Designing an antibody against a tetracyclin repressor-like protein

The target is a tetracyclin repressor-like C-terminal domain-containing protein from Micromonosporaceae, possibly just one domain of it.

Target sequence: MSYYFTVSGDDVWDPALRIGHLFVSLADGAAVVLGIPSGLAPSDDDTCEVDPQVFPRFVGALFECYSESRHPVRRDLIRGILLTSLVLLDRGGLEVPPGFRGERELVEAVRLLAKAM

Starting antibody Fv, with heavy and light chains each numbered sequentially: VH: DVQLQESGPSLVKPSQTLSLTCSVTGDSVTNKVWSWIRKFPGNRLEYMGYVAVLGSTYYNPSLKSRISITRDTSKNQYYLDLNSVTTEDTATYYCANTGNGYWGQGTLVTVSA VL: DIVLTQSPATLSVTPGNSVSLSCRASQSVRNNLHWYQQKSHESPRLLIKYASTLQSGIPSRFRGRGRGTRFRLSINSVETEDFGMYFCQQDRDKPFTFGGGTKLEIK

Predicted starting complex, target first:
Amino acid sequence: MSYYFTVSGDDVWDPALRIGHLFVSLADGAAVVLGIPSGLAPSDDDTCEVDPQVFPRFVGALFECYSESRHPVRRDLIRGILLTSLVLLDRGGLEVPPGFRGERELVEAVRLLAKAM
Amino acid sequence: DVQLQESGPSLVKPSQTLSLTCSVTGDSVTNKVWSWIRKFPGNRLEYMGYVAVLGSTYYNPSLKSRISITRDTSKNQYYLDLNSVTTEDTATYYCANTGNGYWGQGTLVTVSA
Amino acid sequence: DIVLTQSPATLSVTPGNSVSLSCRASQSVRNNLHWYQQKSHESPRLLIKYASTLQSGIPSRFRGRGRGTRFRLSINSVETEDFGMYFCQQDRDKPFTFGGGTKLEIK
């Protein structure tokens, strides 16, 4: 059974249900801490609509938090959410955060993760 | 400052592959989402697809598996390949970043025997 | 696919008069509706993003409004440089689609 993430009506990621639910829960938790909406809109039919205006803002905030933090635990907790979110942005044809491409190790990690998604 | 320029053949025979190049200046081809859009005789526009910042692609289902969009970072270019063309593929082809309103001048490609 | 229907197909106007162009979507596109102008032998020019946001360098005589399924582009006091084709475009759902266009021509 798959959980579906859609951007502009396009299915960009169809993980197993538990993985999809985990991602939404983690992203929403991070959104609460950051004080902004995530842009993820789950439905009763095992789908999650990704808001093409809100979600890029959320990912931008995740990226800033990750990049500016010196705290290794905070960076570790955010990184998984950030990498998956960047894959979704790219597959959806949405803008990535400013400065992200200058983070070479992160860019390579996103590309590697995208192959497993 | 961003400029887009299409290049490629103006005449292609049916069943062949239409191949076009978009040269990007004023920005890196890896910094934005870059699209191909075509305008048929009679002013009908069709969104064909894109290549995104990290290399993800999207193709209009109407083109099925005939379309491929790729890029070359070292040349700062991205490309359209459209296989198995017919006379119905005759159109003016544009490269674009629609989010910022950047468009090339367009290139007319005629498909005929 | 979301169909965008533009009307009228052709609009004849004397410079100085005002006009309004219509774009109707077959289902809601929220505010994800954009307006382009295209003059003969030119590339499309983005006028309005997100139904109502006037783009930099576009004269204030252009005004967009609407949400959901019904949208309008208004041009107050049409100038000779405004003649050409006008297209609406949606990016709410893939595949992204364009309207059939309205030709604005001199009366």

Every structure and every effect on binding here is a computed prediction, presumably a reasonable guess, but never a measurement.

1. What happens if heavy tyrosine 50 goes to tryptophan and heavy tyrosine 58 to asparagine, both in CDR-H2? Computed binding goes down sharply, and the parent, the best design so far, stays. Tyr50 hydrogen-bonds to the backbone of target Arg91, Gly92 and Gly93, whereas tryptophan only rests against the glycines. Asn58 hydrogen-bonds to target Asp10, where Tyr58 lay, but heavy Gly55 and light Lys94 lose bonds to target Asp90 and Gly92, respectively. The missing Tyr50 hydroxyl is a plausible cause, though either substitution could contribute.

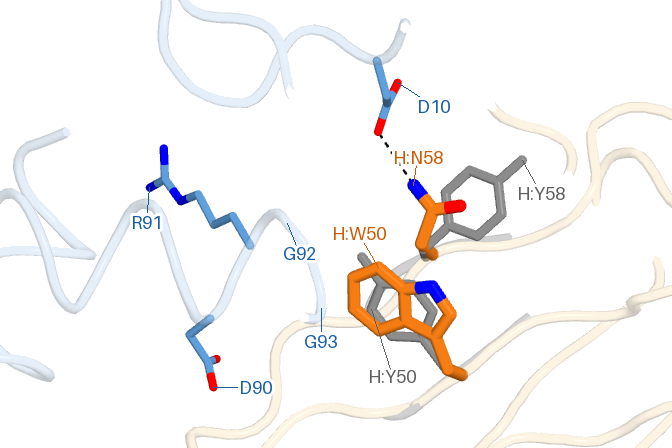
Heavy tyrosine 50 to tryptophan and tyrosine 58 to asparagine near target Asp10 and Asp90 to Gly93, with old side chains gray, new ones orange and target residues blue. Here and below, any dashes link polar atoms that lie close in one sampled model; the text counts only contacts that most of the models share.

2. How does light lysine 94 to serine, in CDR-L3, fare? It is predicted to impair binding severely, and is dropped. Lys94 forms a salt bridge with target Asp10, pairs backbones with Ser8 and hydrogen-bonds to the Gly92 backbone. The variant has no reliable placement on the target, perhaps because serine lacks both the reach and the charge.

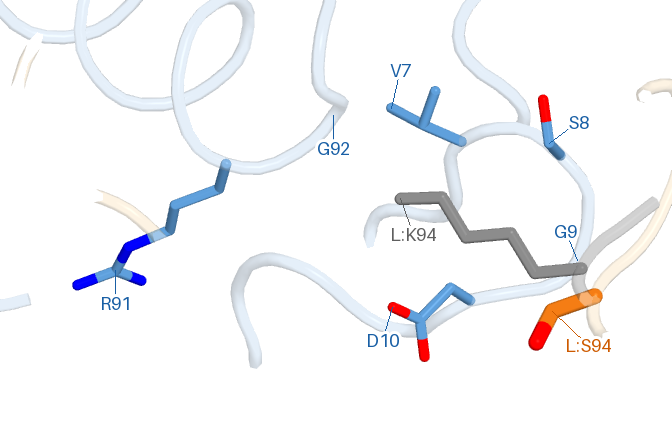
Light lysine 94 to serine, with target Ser8, Asp10 and Gly92.

3. What about heavy threonine 30 to aspartate in CDR-H1, with heavy alanine 52 to tyrosine in CDR-H2? The variant is expected to be a far weaker binder, so the parent stands. Thr30 hydrogen-bonds to target Arg101, and Ala52 sits against target Asp90. Aspartate could in principle pair with the arginine, while tyrosine may be too bulky, but the modelled complex is too uncertain to assign blame.

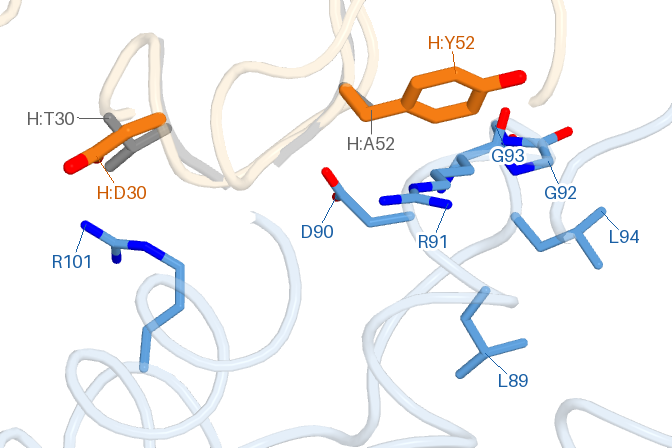
Heavy threonine 30 to aspartate and alanine 52 to tyrosine, overlaid on the parent's pose near target Asp90 and Arg101.

4. What does light lysine 94 to tyrosine do? Computed binding drops steeply, no dependable pose emerges, and the lysine stays. Tyrosine is longer than serine and can also donate a hydrogen bond, but neither can form a salt bridge with target Asp10. This suggests that the position needs a positive charge on a flexible arm.

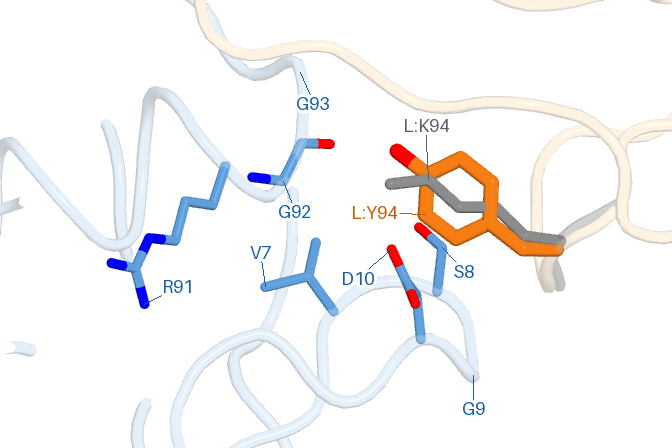
Light lysine 94 to tyrosine, overlaid on the parent's pose near target Ser8, Asp10 and Gly92.

5. How does the design respond to heavy valine 53 to lysine in CDR-H2, plus heavy asparagine 97 to histidine in CDR-H3? The pair is predicted to impair binding greatly and is discarded. Val53 lies against target Val96 and Arg101 and bonds to Asp90 through its backbone, while Asn97 only grazes target Glu95. Lysine would bring a positive charge near Arg101, but without a trustworthy pose or separate tests, the cause remains open.

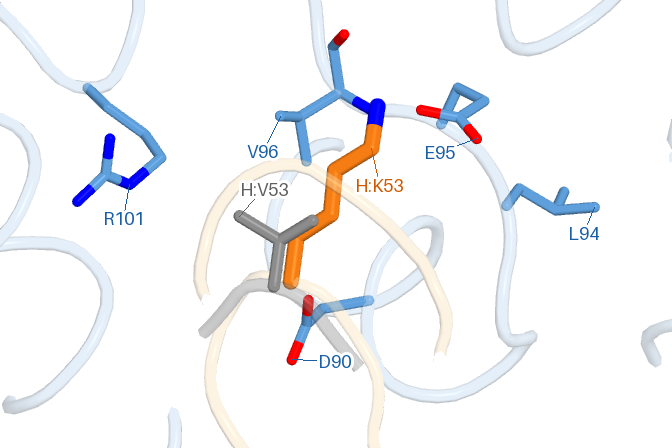
Heavy valine 53 to lysine, overlaid on the parent's pose near target Asp90, Val96 and Arg101.

6. What follows from heavy alanine 52 to arginine alone? A much weaker binder is expected, and the alanine is retained. Although target Asp90 offers an opposite charge, the variant finds no convincing placement. Neighboring heavy residues 53 to 56 hold Asp90 closely through their backbone, probably leaving little room for a large side chain.

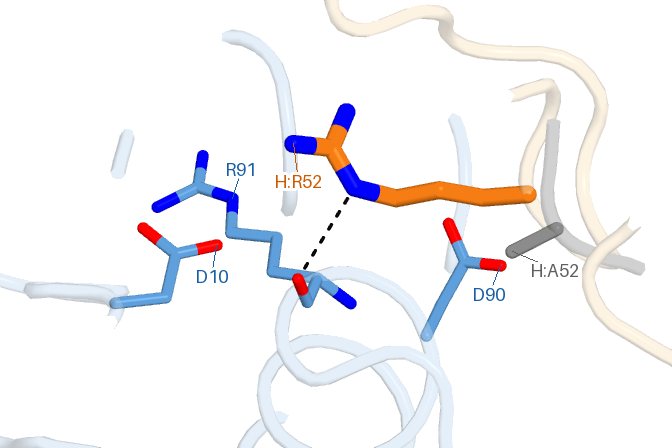
Heavy alanine 52 to arginine, with target Asp10, Asp90 and Arg91.

7. What is the effect of light asparagine 32 to serine, in CDR-L1? Computed binding goes up, and this variant becomes the parent. Both residues merely brush target Gln53, so the contacts do not explain the gain.

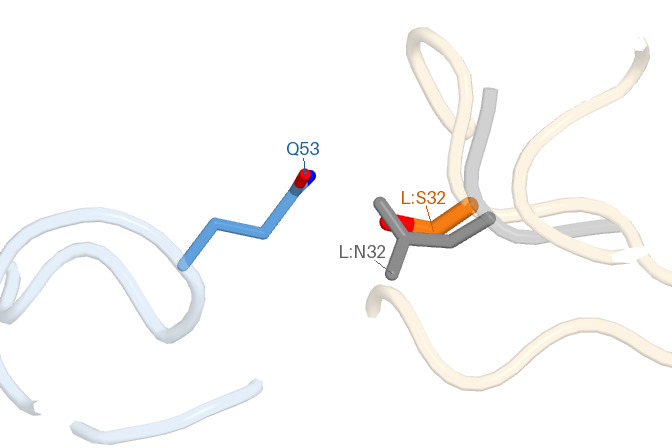
Light asparagine 32 to serine, with target Gln53.

8. How does heavy valine 53 to proline compare? Predicted binding is about the same, and the parent is kept. Proline has no backbone NH to donate, so valine's hydrogen bond to target Asp90 goes. Its contacts with Val96 and Arg101 shrink to a faint touch on Val96 and Asp90. The rigid ring may compensate by steadying the loop.

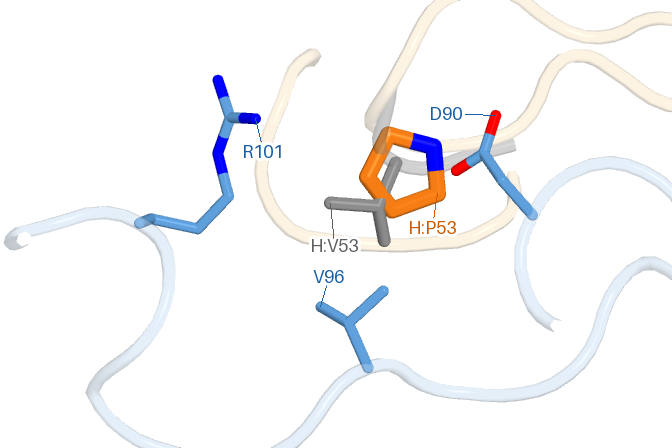
Heavy valine 53 to proline, with target Asp90, Val96 and Arg101.

9. What comes of light aspartate 93 to leucine, in CDR-L3? It is predicted to improve binding and is carried forward. Either residue only skims the target's loop at Ser8 and Gly9, so no new contact accounts for this. Removing a negative charge in the neighborhood of target Asp10 is one possible reason.

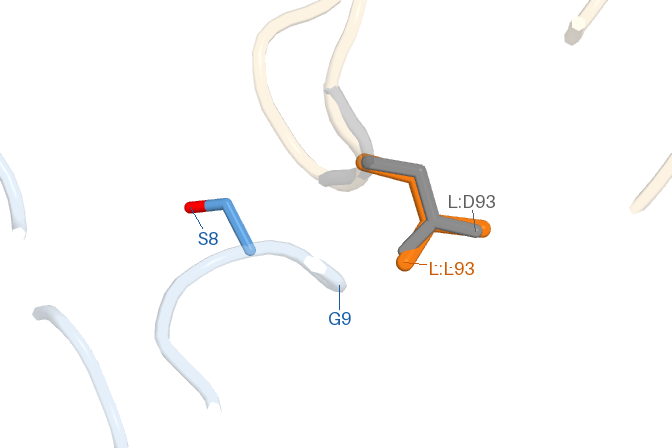
Light aspartate 93 to leucine, with target Ser8 and Gly9.

10. And light arginine 92 to threonine, next door? Computed binding hardly moves, so the parent remains. Arginine's salt bridge with target Glu49 disappears, and threonine makes only a glancing contact with Ser8. That bridge seems to contribute little, as is common for charge pairs exposed to water.

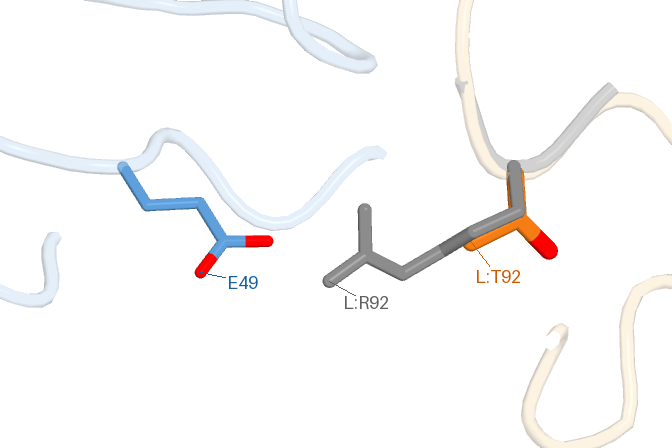
Light arginine 92 to threonine, with target Glu49.

11. Where does heavy alanine 52 to lysine lead? Computed binding falls a long way, and the substitution is set aside. Alanine's close fit against target Asp90 gives way to an unresolved pose. Lysine is slimmer than arginine or tyrosine, yet all three far exceed alanine in size, which points to crowding.

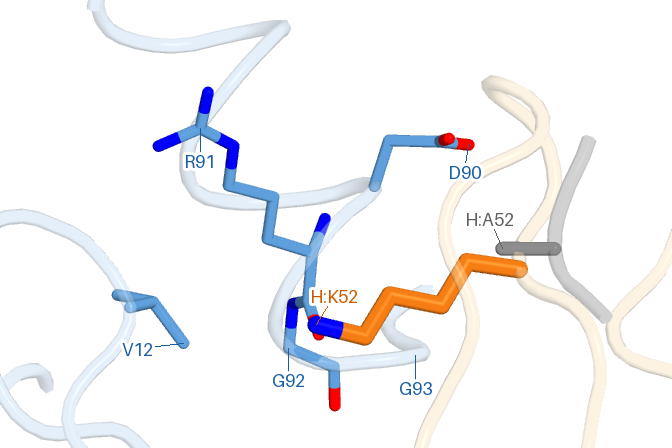
Heavy alanine 52 to lysine, overlaid on the parent's pose near target Asp90 to Gly93.

12. What if heavy tyrosine 58 to asparagine is paired with light asparagine 31 to serine, in CDR-L1? This variant is expected to be a weaker binder and is not kept. Asn58 hydrogen-bonds to target Asp10, which Tyr58 only grazes in this parent, and heavy Asn97 gains a bond to target Glu95. Ser31, however, loses asparagine's hydrogen bond to target Gln53. New hydrogen bonds do not guarantee a gain, and this trial alone cannot say which substitution is costly.

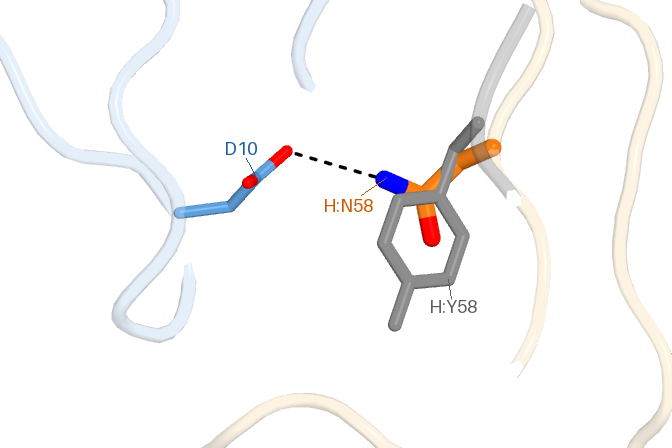
Heavy tyrosine 58 to asparagine, with target Asp10.

13. How do heavy valine 33 to glycine, in CDR-H1, and heavy tyrosine 50 to lysine work together? They are predicted to impair binding badly, leaving the parent in place. Val33 and Tyr50 both rest on target Gly93, and Tyr50 bonds to the backbone there. The variant cannot be positioned with confidence. Glycine removes a side chain and lysine replaces a rigid ring, so either might undo the close fit to this loop.

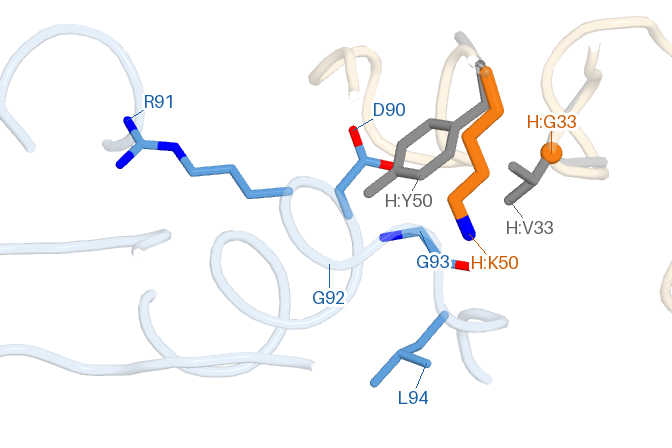
Heavy valine 33 to glycine and tyrosine 50 to lysine, overlaid on the parent's pose near target Arg91 to Gly93.

14. What results from heavy valine 53 to proline together with heavy glycine 99 to alanine, in CDR-H3? Computed binding goes up, and both pass into the new parent. Pro53 gives up valine's contacts with target Asp90 and Arg101 but sits against Val96. Ala99 meets target Glu95, where glycine had no lasting contact. Heavy Lys32 also settles against Glu95, and heavy Asn97 and the Val33 backbone hydrogen-bond to it. Since proline alone made little difference in an earlier parent, the gain probably comes from the alanine or the combination.

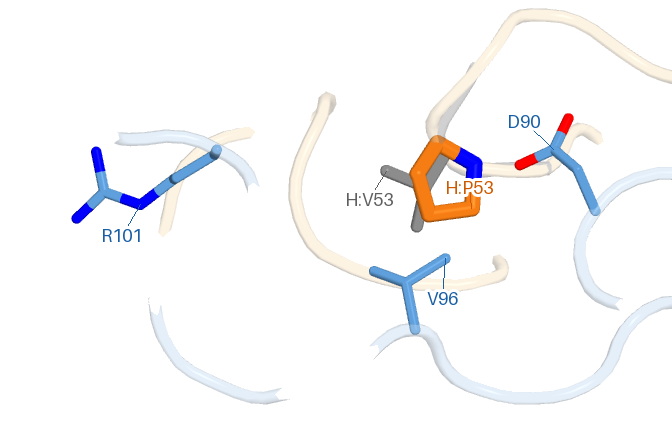
Heavy valine 53 to proline, with target Asp90, Val96 and Arg101.

15. What does light serine 32 to leucine bring? A stronger binder is expected, and it takes over as the parent. Serine has no persistent target contact by now, while leucine reaches target Pro52 and Gln53, plausibly burying nonpolar surface. Elsewhere, heavy Val33 leans on target Glu95, and light Lys94 regains its bond to the Gly92 backbone.

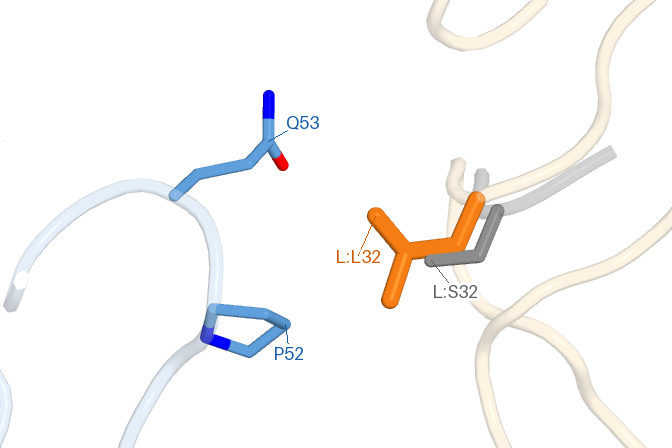
Light serine 32 to leucine, with target Pro52 and Gln53.

16. What happens with light asparagine 31 to serine on its own? Predicted binding is essentially unchanged, and the parent is retained. The hydrogen bond to target Gln53 is lost with nothing in its place, so it appears dispensable. This casts suspicion on heavy Asn58 in trial 12, although the parent there was different.

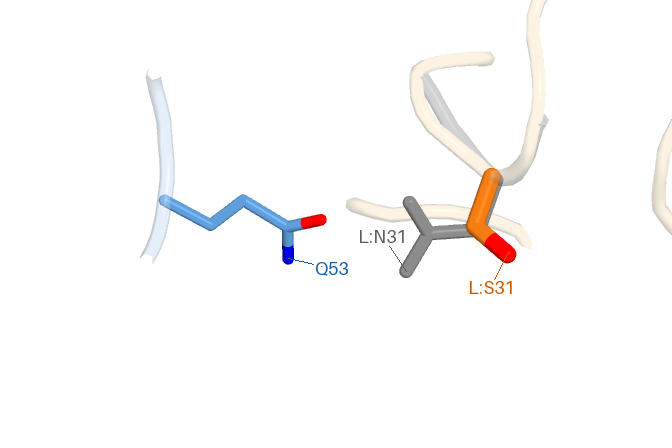
Light asparagine 31 to serine, with target Gln53.

The best design comes from trial 15 and is expected to be a far stronger binder than the start, with a confidently modelled interface. It carries heavy valine 53 to proline and glycine 99 to alanine, with light asparagine 32 to leucine (by way of serine) and aspartate 93 to leucine.

Final sequence: VH: DVQLQESGPSLVKPSQTLSLTCSVTGDSVTNKVWSWIRKFPGNRLEYMGYVAPLGSTYYNPSLKSRISITRDTSKNQYYLDLNSVTTEDTATYYCANTANGYWGQGTLVTVSA VL: DIVLTQSPATLSVTPGNSVSLSCRASQSVRNLLHWYQQKSHESPRLLIKYASTLQSGIPSRFRGRGRGTRFRLSINSVETEDFGMYFCQQDRLKPFTFGGGTKLEIK

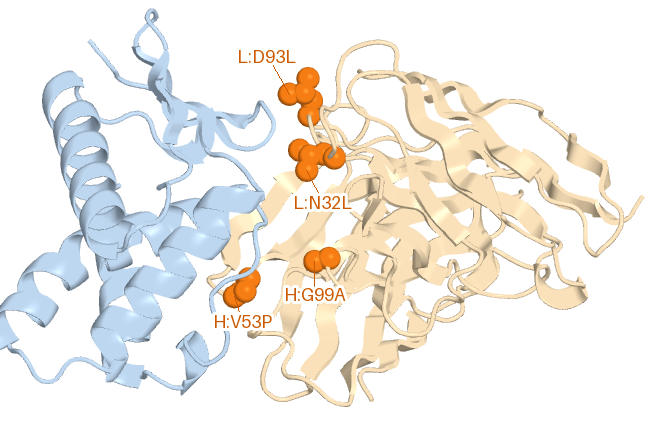
The whole final complex, with the target pale blue, the antibody pale orange and side chains that differ from the start as orange spheres.

The predictions favor a binder centered on the target's stretch from Asp90 to Val96. Heavy Tyr50 supplies a ring and hydroxyl for the backbone of Arg91 to Gly93, with heavy Val33 alongside. Heavy Ala52 stays small, while heavy Leu54, Gly55 and Ser56 hydrogen-bond to Asp90, and Leu54 also covers target Phe100 and Val110. Heavy Thr30 and Asn31 meet target Arg101. On the light chain, the key side chain is the long, positive Lys94, which engages target Ser8, Asp10 and Gly92.

Around that core, the predictions favor nonpolar side chains: alanine at heavy 99 beside target Glu95, accompanied by proline at heavy 53, leucine at light 32 against target Pro52 and Gln53, and leucine in place of aspartate at light 93. Light 31 and 92 appear tolerant of small polar residues. The predictions argue against bulk at heavy 52, even with a charge complementary to Asp90, and against an uncharged residue at light 94. More tentatively, since these were tried only in pairs, they discourage replacing heavy Tyr50 or Tyr58, or putting lysine at heavy 53.